# Mutational analysis of a minibinder against the bacterial ATP synthase epsilon chain

The binder covered an exposed strand of the bacterial ATP synthase epsilon chain, together with the neighbouring strands and loops and the region near the amino terminus. All structures and binding outcomes described here were computed rather than measured.

Target sequence: MANTLKLEIVTPSAVVYSEDVSLVALPGRQGDMGIYPNHVPLMTKVAAGEVEVTRDGQKEMLAVGEGFAEVTGDRVSILTDMAALEADIDEAKAEEALKAAEDRLKGESLSDEQVIAAEAAAAAALAQLKVKRRNR

Starting binder, 91 residues: MKKQYIFPMSKKNIEDLLMEFLNNPKKKGIDSPPSVSYYTDKDGIITVIIENITEEEMKELLKLVEKRKKEEKGGGKKNIIEVIFKEKKKR

The predicted pose of the binder on its target:
């Protein structure tokens, strides 16, 4: 019997992933962080990037935006602005979203809030592209 | 007590090793199983943090490391693996 934890990845609009898994690797500020079941309690910031999940000996990939993760002995909850399974990523739309975000950053007279939002959108789109392009 | 071990091993190999270590049937029913995580720094060094580990479990892990090092003959990219053991007081 393999040890598992419950991984939930949640956005404001949906629960994007909810499965029992044996390992989750999430994007930290300075690199990936891997978490095995029965971990001591932990709260950490999640950067936009790739989440790699090991379930039933198979790897699954998701793209996530910025957020945070709450870790307990039997559960990891990732709360993020954006999350998408690799199969659900539309590469053309992600590239369009990246261009749109970059174009907004070229504008003048942006408020701090507008800059933060555009940077987050760019990072999220980049995460989706990285996931989709990893195995080509 | 904080002990540090440094050895070359691929990321996949250390992930599988830690999975094998944690899924050992002898650990079933243990009150305080080991807590394992890792993080990768900017230089590609992987630091494994293990808490709530006994000396016997630590020896078991090190035996697995030696076994996996002998089996890893294919070459390919190897990371520098740094393992840090943290011991907690009994409950």
């Amino acid at each position: 019997m393999a040890n598992t934890l419950k991984l939930e990845i949640v956005t404001p609009s949906a629960v994007v992933y909810s499965e029992d898994v044996s390992l989750v690797a999430l994007p930290g500020r300075q690199g990936d962080m891997g978490i095995y079941p029965n971990h001591v309690p932990l709260m950490t910031k999640v950067a936009a990037g790739e989440v790699e999940v090991t379930r039933d000996g198979q790897k699954e990939m998701l793209a996530v935006g910025e957020g945070f993760a709450e870790v307990t002995g039997d559960r990891v909850s990732i709360l993020t602005d954006m999350a998408a399974l690799e199969a659900d990523i539309d590469e053309a739309k992600a590239e369009e979203a990246l261009k749109a975000a970059e174009d907004r950053l070229k504008g003048e007279s942006l408020s701090d809030e507008q800059v933060i939002a555009a940077e987050a959108a760019a990072a999220a789109a980049l995460a989706q592209l990285k996931v989709k392009r990893r195995n080509r | 007590m904080k002990k540090q071990y440094i050895f070359p091993m691929s990321k996949k190999n250390i992930e599988d090793l830690l999975m094998e270590f944690l899924n050992n049937p002898k650990k079933k029913g243990i009150d305080s199983p080991p807590s394992v995580s890792y993080y990768t720094d900017k230089d590609g060094i992987i630091t494994v943090i293990i808490e709530n580990i006994t000396e016997e479990e630590m020896k078991e892990l090190l035996k697995l490391v030696e076994k996996r090092k002998k089996e890893e003959k294919g070459g390919g990219k190897k990371n520098i693996i740094e393992v840090i053991f943290k011991e907690k007081k009994k409950r």

In the starting model, the binder's second strand paired with the target's through backbone hydrogen bonds, joining binder Val36, Tyr38 and Thr40 to target Tyr36, Gly34 and Asp32, respectively. The binder's first helix lay alongside, reaching from target Asp32 to Ala2 and Asn3. Each design was built on the current lead, initially this starting binder, and compared with it.

## 1. K11H and E15L

With K11H and E15L present, the binder's hold on the target was predicted to loosen. In the helix, binder Lys11 had formed a salt bridge with target Asp32, whereas histidine made no stable contact. Binder Glu15 had paired with target Lys59 and rested against target Leu23; leucine kept only the backbone hydrogen bond to target Tyr36. Losing both salt bridges probably outweighed any relief from removing a negative charge near target Glu52.

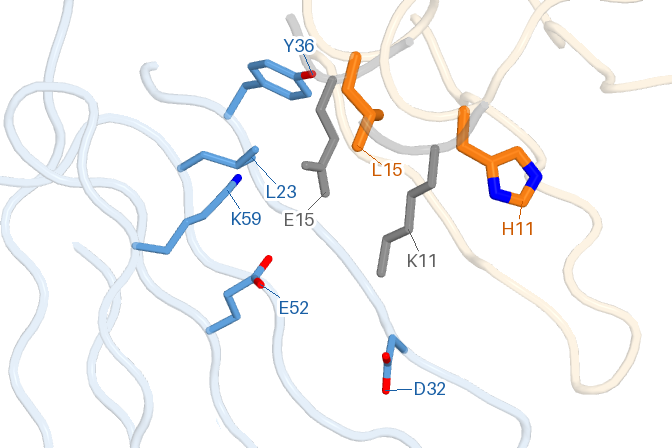
K11H and E15L near target Leu23, Asp32, Tyr36, Glu52 and Lys59, with old side chains in gray, new ones in orange and target residues in blue. Each close-up shows one of several predicted models, with close polar atoms joined by dashes; the text goes by what most predictions agree on, which may be fewer bonds.

## 2. V36M and Y38N

V36M and Y38N made the binder inferior to the current lead in predicted binding. Both strand positions kept their backbone hydrogen bonds and their contact with target Tyr36, but asparagine no longer covered target Gly34 as binder Tyr38 had. Glycine leaves room for a flat ring to lie over the backbone, which a small amide may fill poorly. Binder Glu15, Met19 and Ser37 also lost contacts.

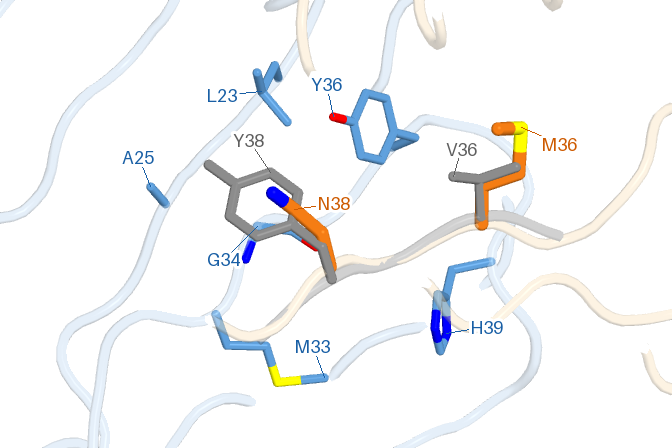
V36M and Y38N with target Met33, Gly34, Tyr36 and His39.

## 3. E15W and L22R

The modelled interaction of the E15W and L22R variant suffered severely. No reliable bound arrangement emerged, so any explanation rests on the old contacts. Tryptophan could not reproduce binder Glu15's salt bridge to target Lys59, and arginine introduced charge where binder Leu22 had lain against the ring of target Tyr36.

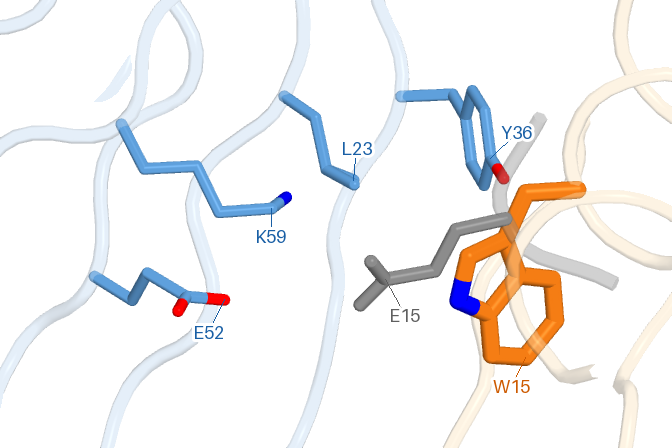
E15W with target Leu23, Tyr36, Glu52 and Lys59.

## 4. P33R and Y38K

The design carrying P33R and Y38K fell far short of the current lead in the predictions. In the binder's loop, Arg33 retained proline's contact with target Asn38 and added a hydrogen bond to target Asn3. Binder Lys38 preserved the strand pairing but stopped covering target Gly34, and binder Glu15 and Asn23 lost contacts. The new hydrogen bond apparently could not compensate.

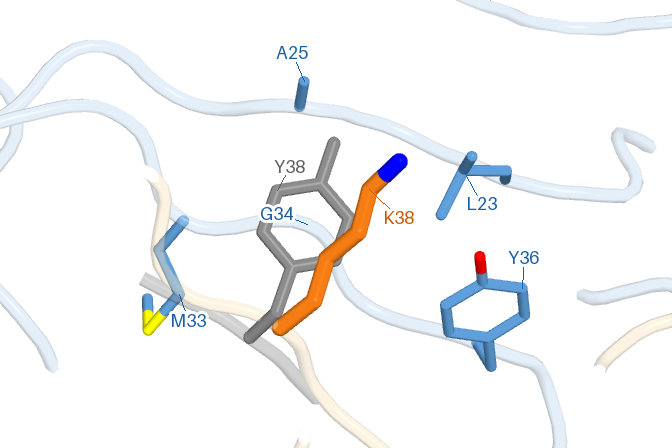
Y38K with target Leu23, Ala25, Gly34 and Tyr36.

## 5. N23L and Y39N

Predicted binding after N23L and Y39N was about the same. Binder Asn23 had touched target Ala2 and hydrogen-bonded to the backbone of target Asn3; leucine simply rested against the latter, and binder Leu22 lost its bond there too. At strand position 39, asparagine, like tyrosine, only grazed target Asp32 and Met33. The bonds to the target's amino terminus thus seemed dispensable, and the lead was unchanged.

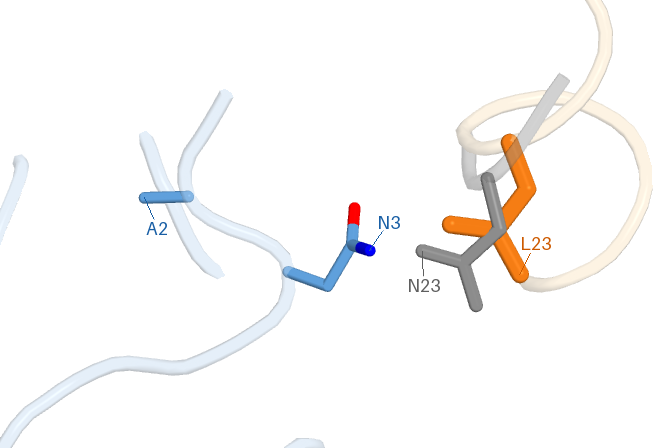
N23L with target Ala2 and Asn3.

## 6. I14F and Y38M

In the I14F and Y38M variant, computed recognition of the target was far poorer, and the binder could not be placed with confidence. Binder Ile14 had only brushed target Tyr36, so phenylalanine may have crowded the helix. Methionine, although hydrophobic, lacked the flat face that binder Tyr38 had laid over target Gly34. Either mutation could have been responsible.

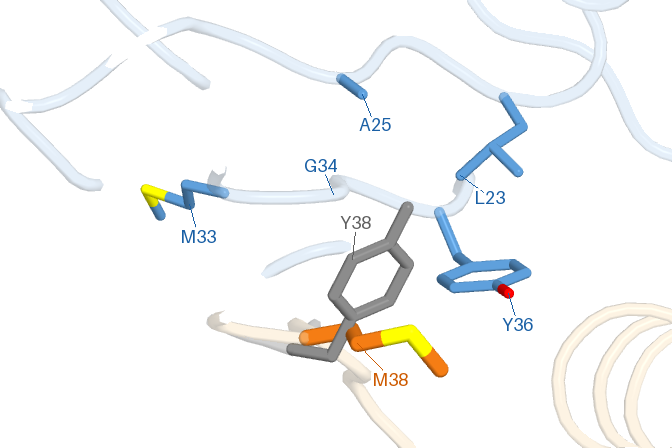
Y38M with target Leu23, Ala25, Gly34 and Tyr36.

## 7. L18V and P34S

Once L18V and P34S were introduced, the binder's grip was expected to loosen greatly. Binder Val18 still touched target Tyr36, while Ser34 gave up proline's marginal contact with target Asn38. Binder Tyr38 gained contact with target Leu23, but binder Glu15 withdrew from target Leu23 and Tyr36. A shorter side chain or a more flexible loop may have shifted the helix, although the contacts did not fully explain so large a loss.

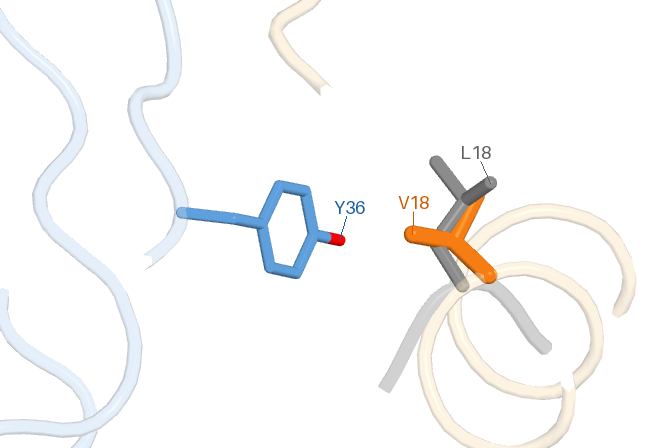
L18V with target Tyr36.

## 8. I14V and K88E

I14V and K88E left the binder on par with the current lead in modelled binding, and were not retained. Binder Val14 remained at the fringe of target Tyr36, and position 88, in a loop, made no lasting contact with either charge. Binder Lys11 gained a salt bridge to target Glu52 while binder Asn23 lost hold of target Ala2 and Asn3, changes that may have offset each other.

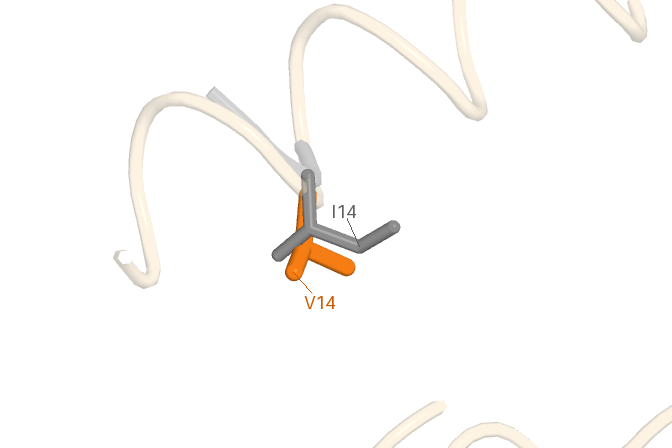
I14V, with no target residue close enough to be drawn.

## 9. E15L and Y38Q

The predicted interaction deteriorated sharply with E15L and Y38Q, and no dependable complex was obtained. These mutations removed both the charge that had paired with target Lys59 and the ring that had covered target Gly34 and Tyr36. Weakening the helix and strand together plausibly left too little to position the binder.

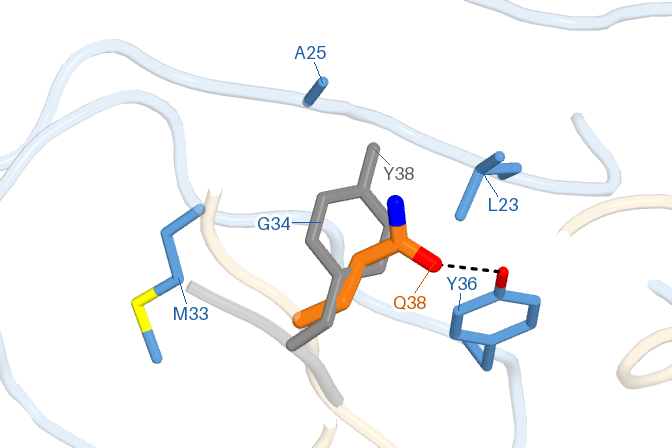
Y38Q with target Leu23, Ala25, Gly34 and Tyr36.

## 10. L22F and E51V

The L22F and E51V design was computed to underperform the current lead. On the binder's third strand, Val51 nestled against target Val40, which glutamate had scarcely reached. However, binder Phe22 lost leucine's contacts with target Asn3 and Tyr36. Binder Pro33 also left target Asn38, and binder Val36 lost its backbone pairing with target Tyr36, suggesting that the larger ring fitted poorly.

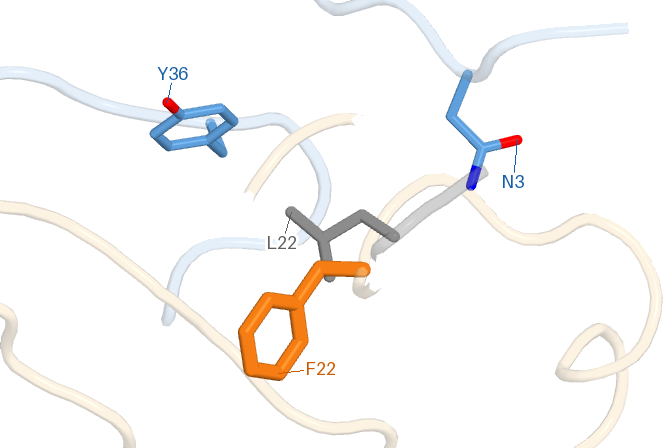
L22F with target Asn3 and Tyr36.

## 11. D31K and Y39L

Binding after D31K and Y39L was predicted to be stronger. Binder Leu39 packed against target Met33, a nonpolar partner that tyrosine had hardly touched, and binder Lys11 gained a salt bridge to target Glu52. Loop position 31 made no persistent contact before or after, although its charge reversal could have acted indirectly. Both mutations were carried forward in the new lead.

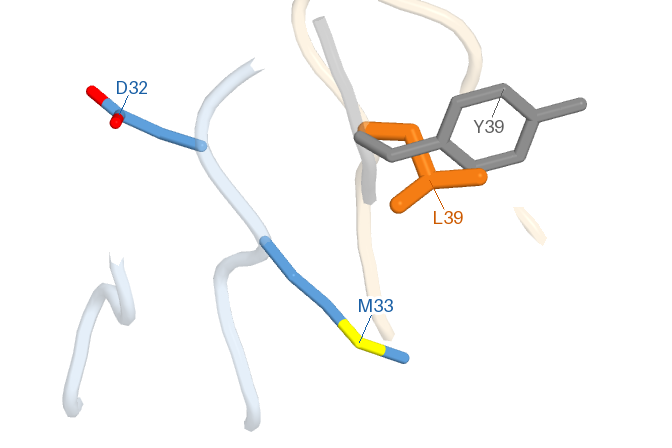
Y39L with target Asp32 and Met33.

## 12. E15D and M19L

With E15D and M19L, modelled recognition was much poorer than in the current lead. Binder Asp15 still touched target Leu23 and hydrogen-bonded to target Tyr36, but the salt bridge to target Lys59 disappeared, presumably because aspartate was too short. Binder Leu19 kept methionine's contact with target Tyr36 but not with Ser22, and binder Lys11 came unfavourably close to target Lys59. Reach appeared to matter even when chemical character was conserved.

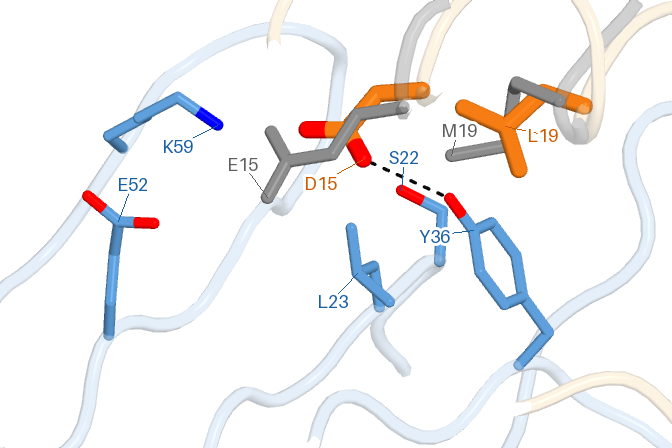
E15D and M19L with target Ser22, Leu23, Tyr36, Glu52 and Lys59.

## 13. Q4E and L39A

With Q4E and L39A in place, the binder's hold was predicted to tighten. Position 4, on the first strand, stayed clear of the target, and binder Ala39 gave up the packing against target Met33. Binder Thr40, however, gained a backbone hydrogen bond with target Gly31 and a side-chain bond to target Asp32. Binder Met19 also reached target Leu23, while binder Lys11 lost its bridge to target Glu52. The small alanine may have let the strand settle closer, though its effect was not isolated. This design became the current lead.

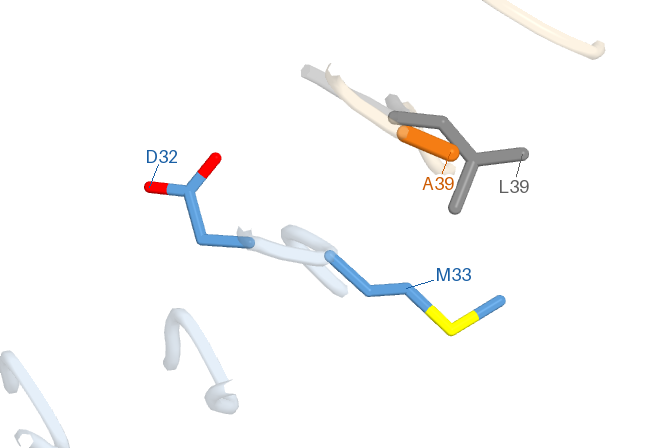
L39A with target Asp32 and Met33.

## 14. I30V and T40V

I30V and T40V ranked below the current lead in expected binding. Loop position 30 had no stable target contact with either residue. Binder Val40 kept the backbone pairing with target Asp32 and packed against it, but lost the side-chain hydrogen bond and the backbone bond to target Gly31. Since valine resembles threonine in shape, the missing hydroxyl was the likeliest cause.

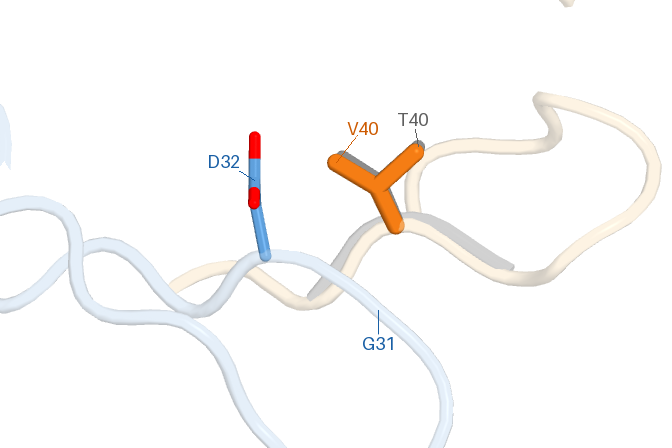
T40V with target Gly31 and Asp32.

## 15. N23D and Y38K

The computed interaction suffered heavily under N23D and Y38K, leaving no trustworthy binding mode. Aspartate could not donate binder Asn23's hydrogen bond to the backbone of target Asn3, but that bond had been lost at no evident cost in designs 5 and 8. Replacing the ring over target Gly34 with a charged, flexible lysine was therefore the more probable explanation.

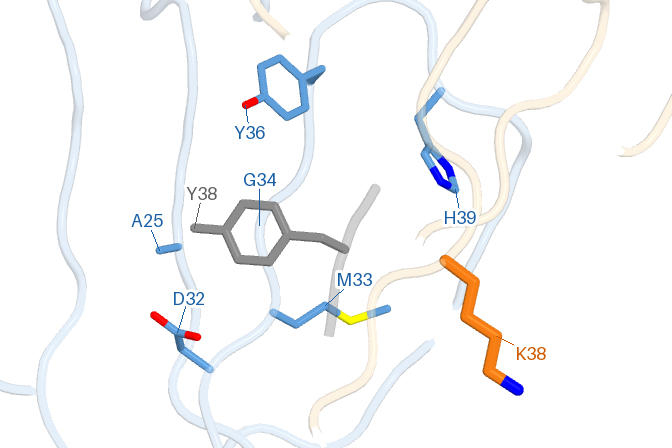
Y38K laid onto the earlier design's pose, with target Asp32, Gly34, Tyr36 and His39.

## 16. K12D and A39L

The design with K12D and A39L trailed the current lead in predicted binding. In the helix, binder Asp12 came just within reach of target Lys59, where lysine had made no steady contact. Binder Leu39 again packed against target Met33, but binder Thr40 lost both hydrogen bonds gained in design 13. This reversal suggested that those bonds were worth more than the packing, although K12D may have contributed.

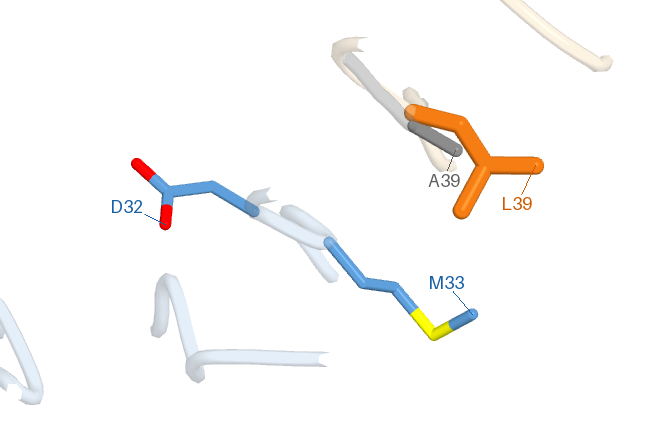
A39L with target Asp32 and Met33.

## What the target wants from a binder

Design 13 was the best overall. It differed from the start by Q4E, D31K and Y39A, and had a confidently modelled interface and better predicted binding.

Final sequence: MKKEYIFPMSKKNIEDLLMEFLNNPKKKGIKSPPSVSYATDKDGIITVIIENITEEEMKELLKLVEKRKKEEKGGGKKNIIEVIFKEKKKR

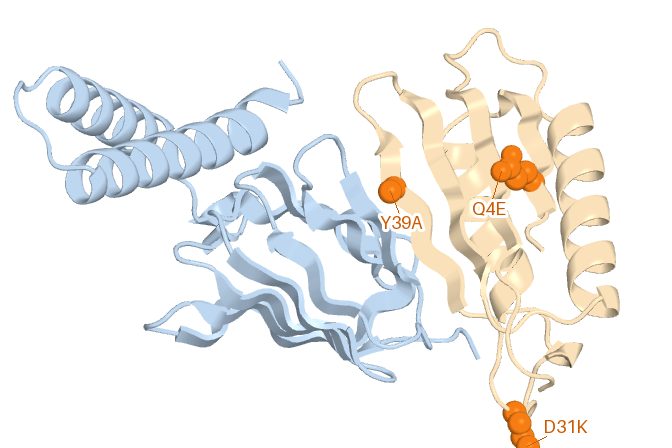
The final complex, with the target in pale blue, the binder in pale orange and side chains that differ from the start as orange spheres.

Because mutations came in pairs, individual preferences remained inferences. The predictions favoured a binder strand paired with the target from Gly31 to Tyr36, with Ser35 and Ser37 beside target His39. Along that strand they favoured Val36, a tyrosine ring at 38 over target Gly34, a small residue at 39, and a hydroxyl at 40 for target Asp32. In the binder's helix, they favoured Lys11 opposite target Asp32, a full-length Glu15 reaching target Lys59, and the aliphatic Leu18, Met19 and Leu22 around target Tyr36.

Binder position 23 and a smaller residue at 14 appeared tolerant of change. The predictions argued against replacing binder Tyr38, shortening or neutralising Glu15, placing bulk or charge at 22, or gaining a peripheral contact at the expense of the strand pairing.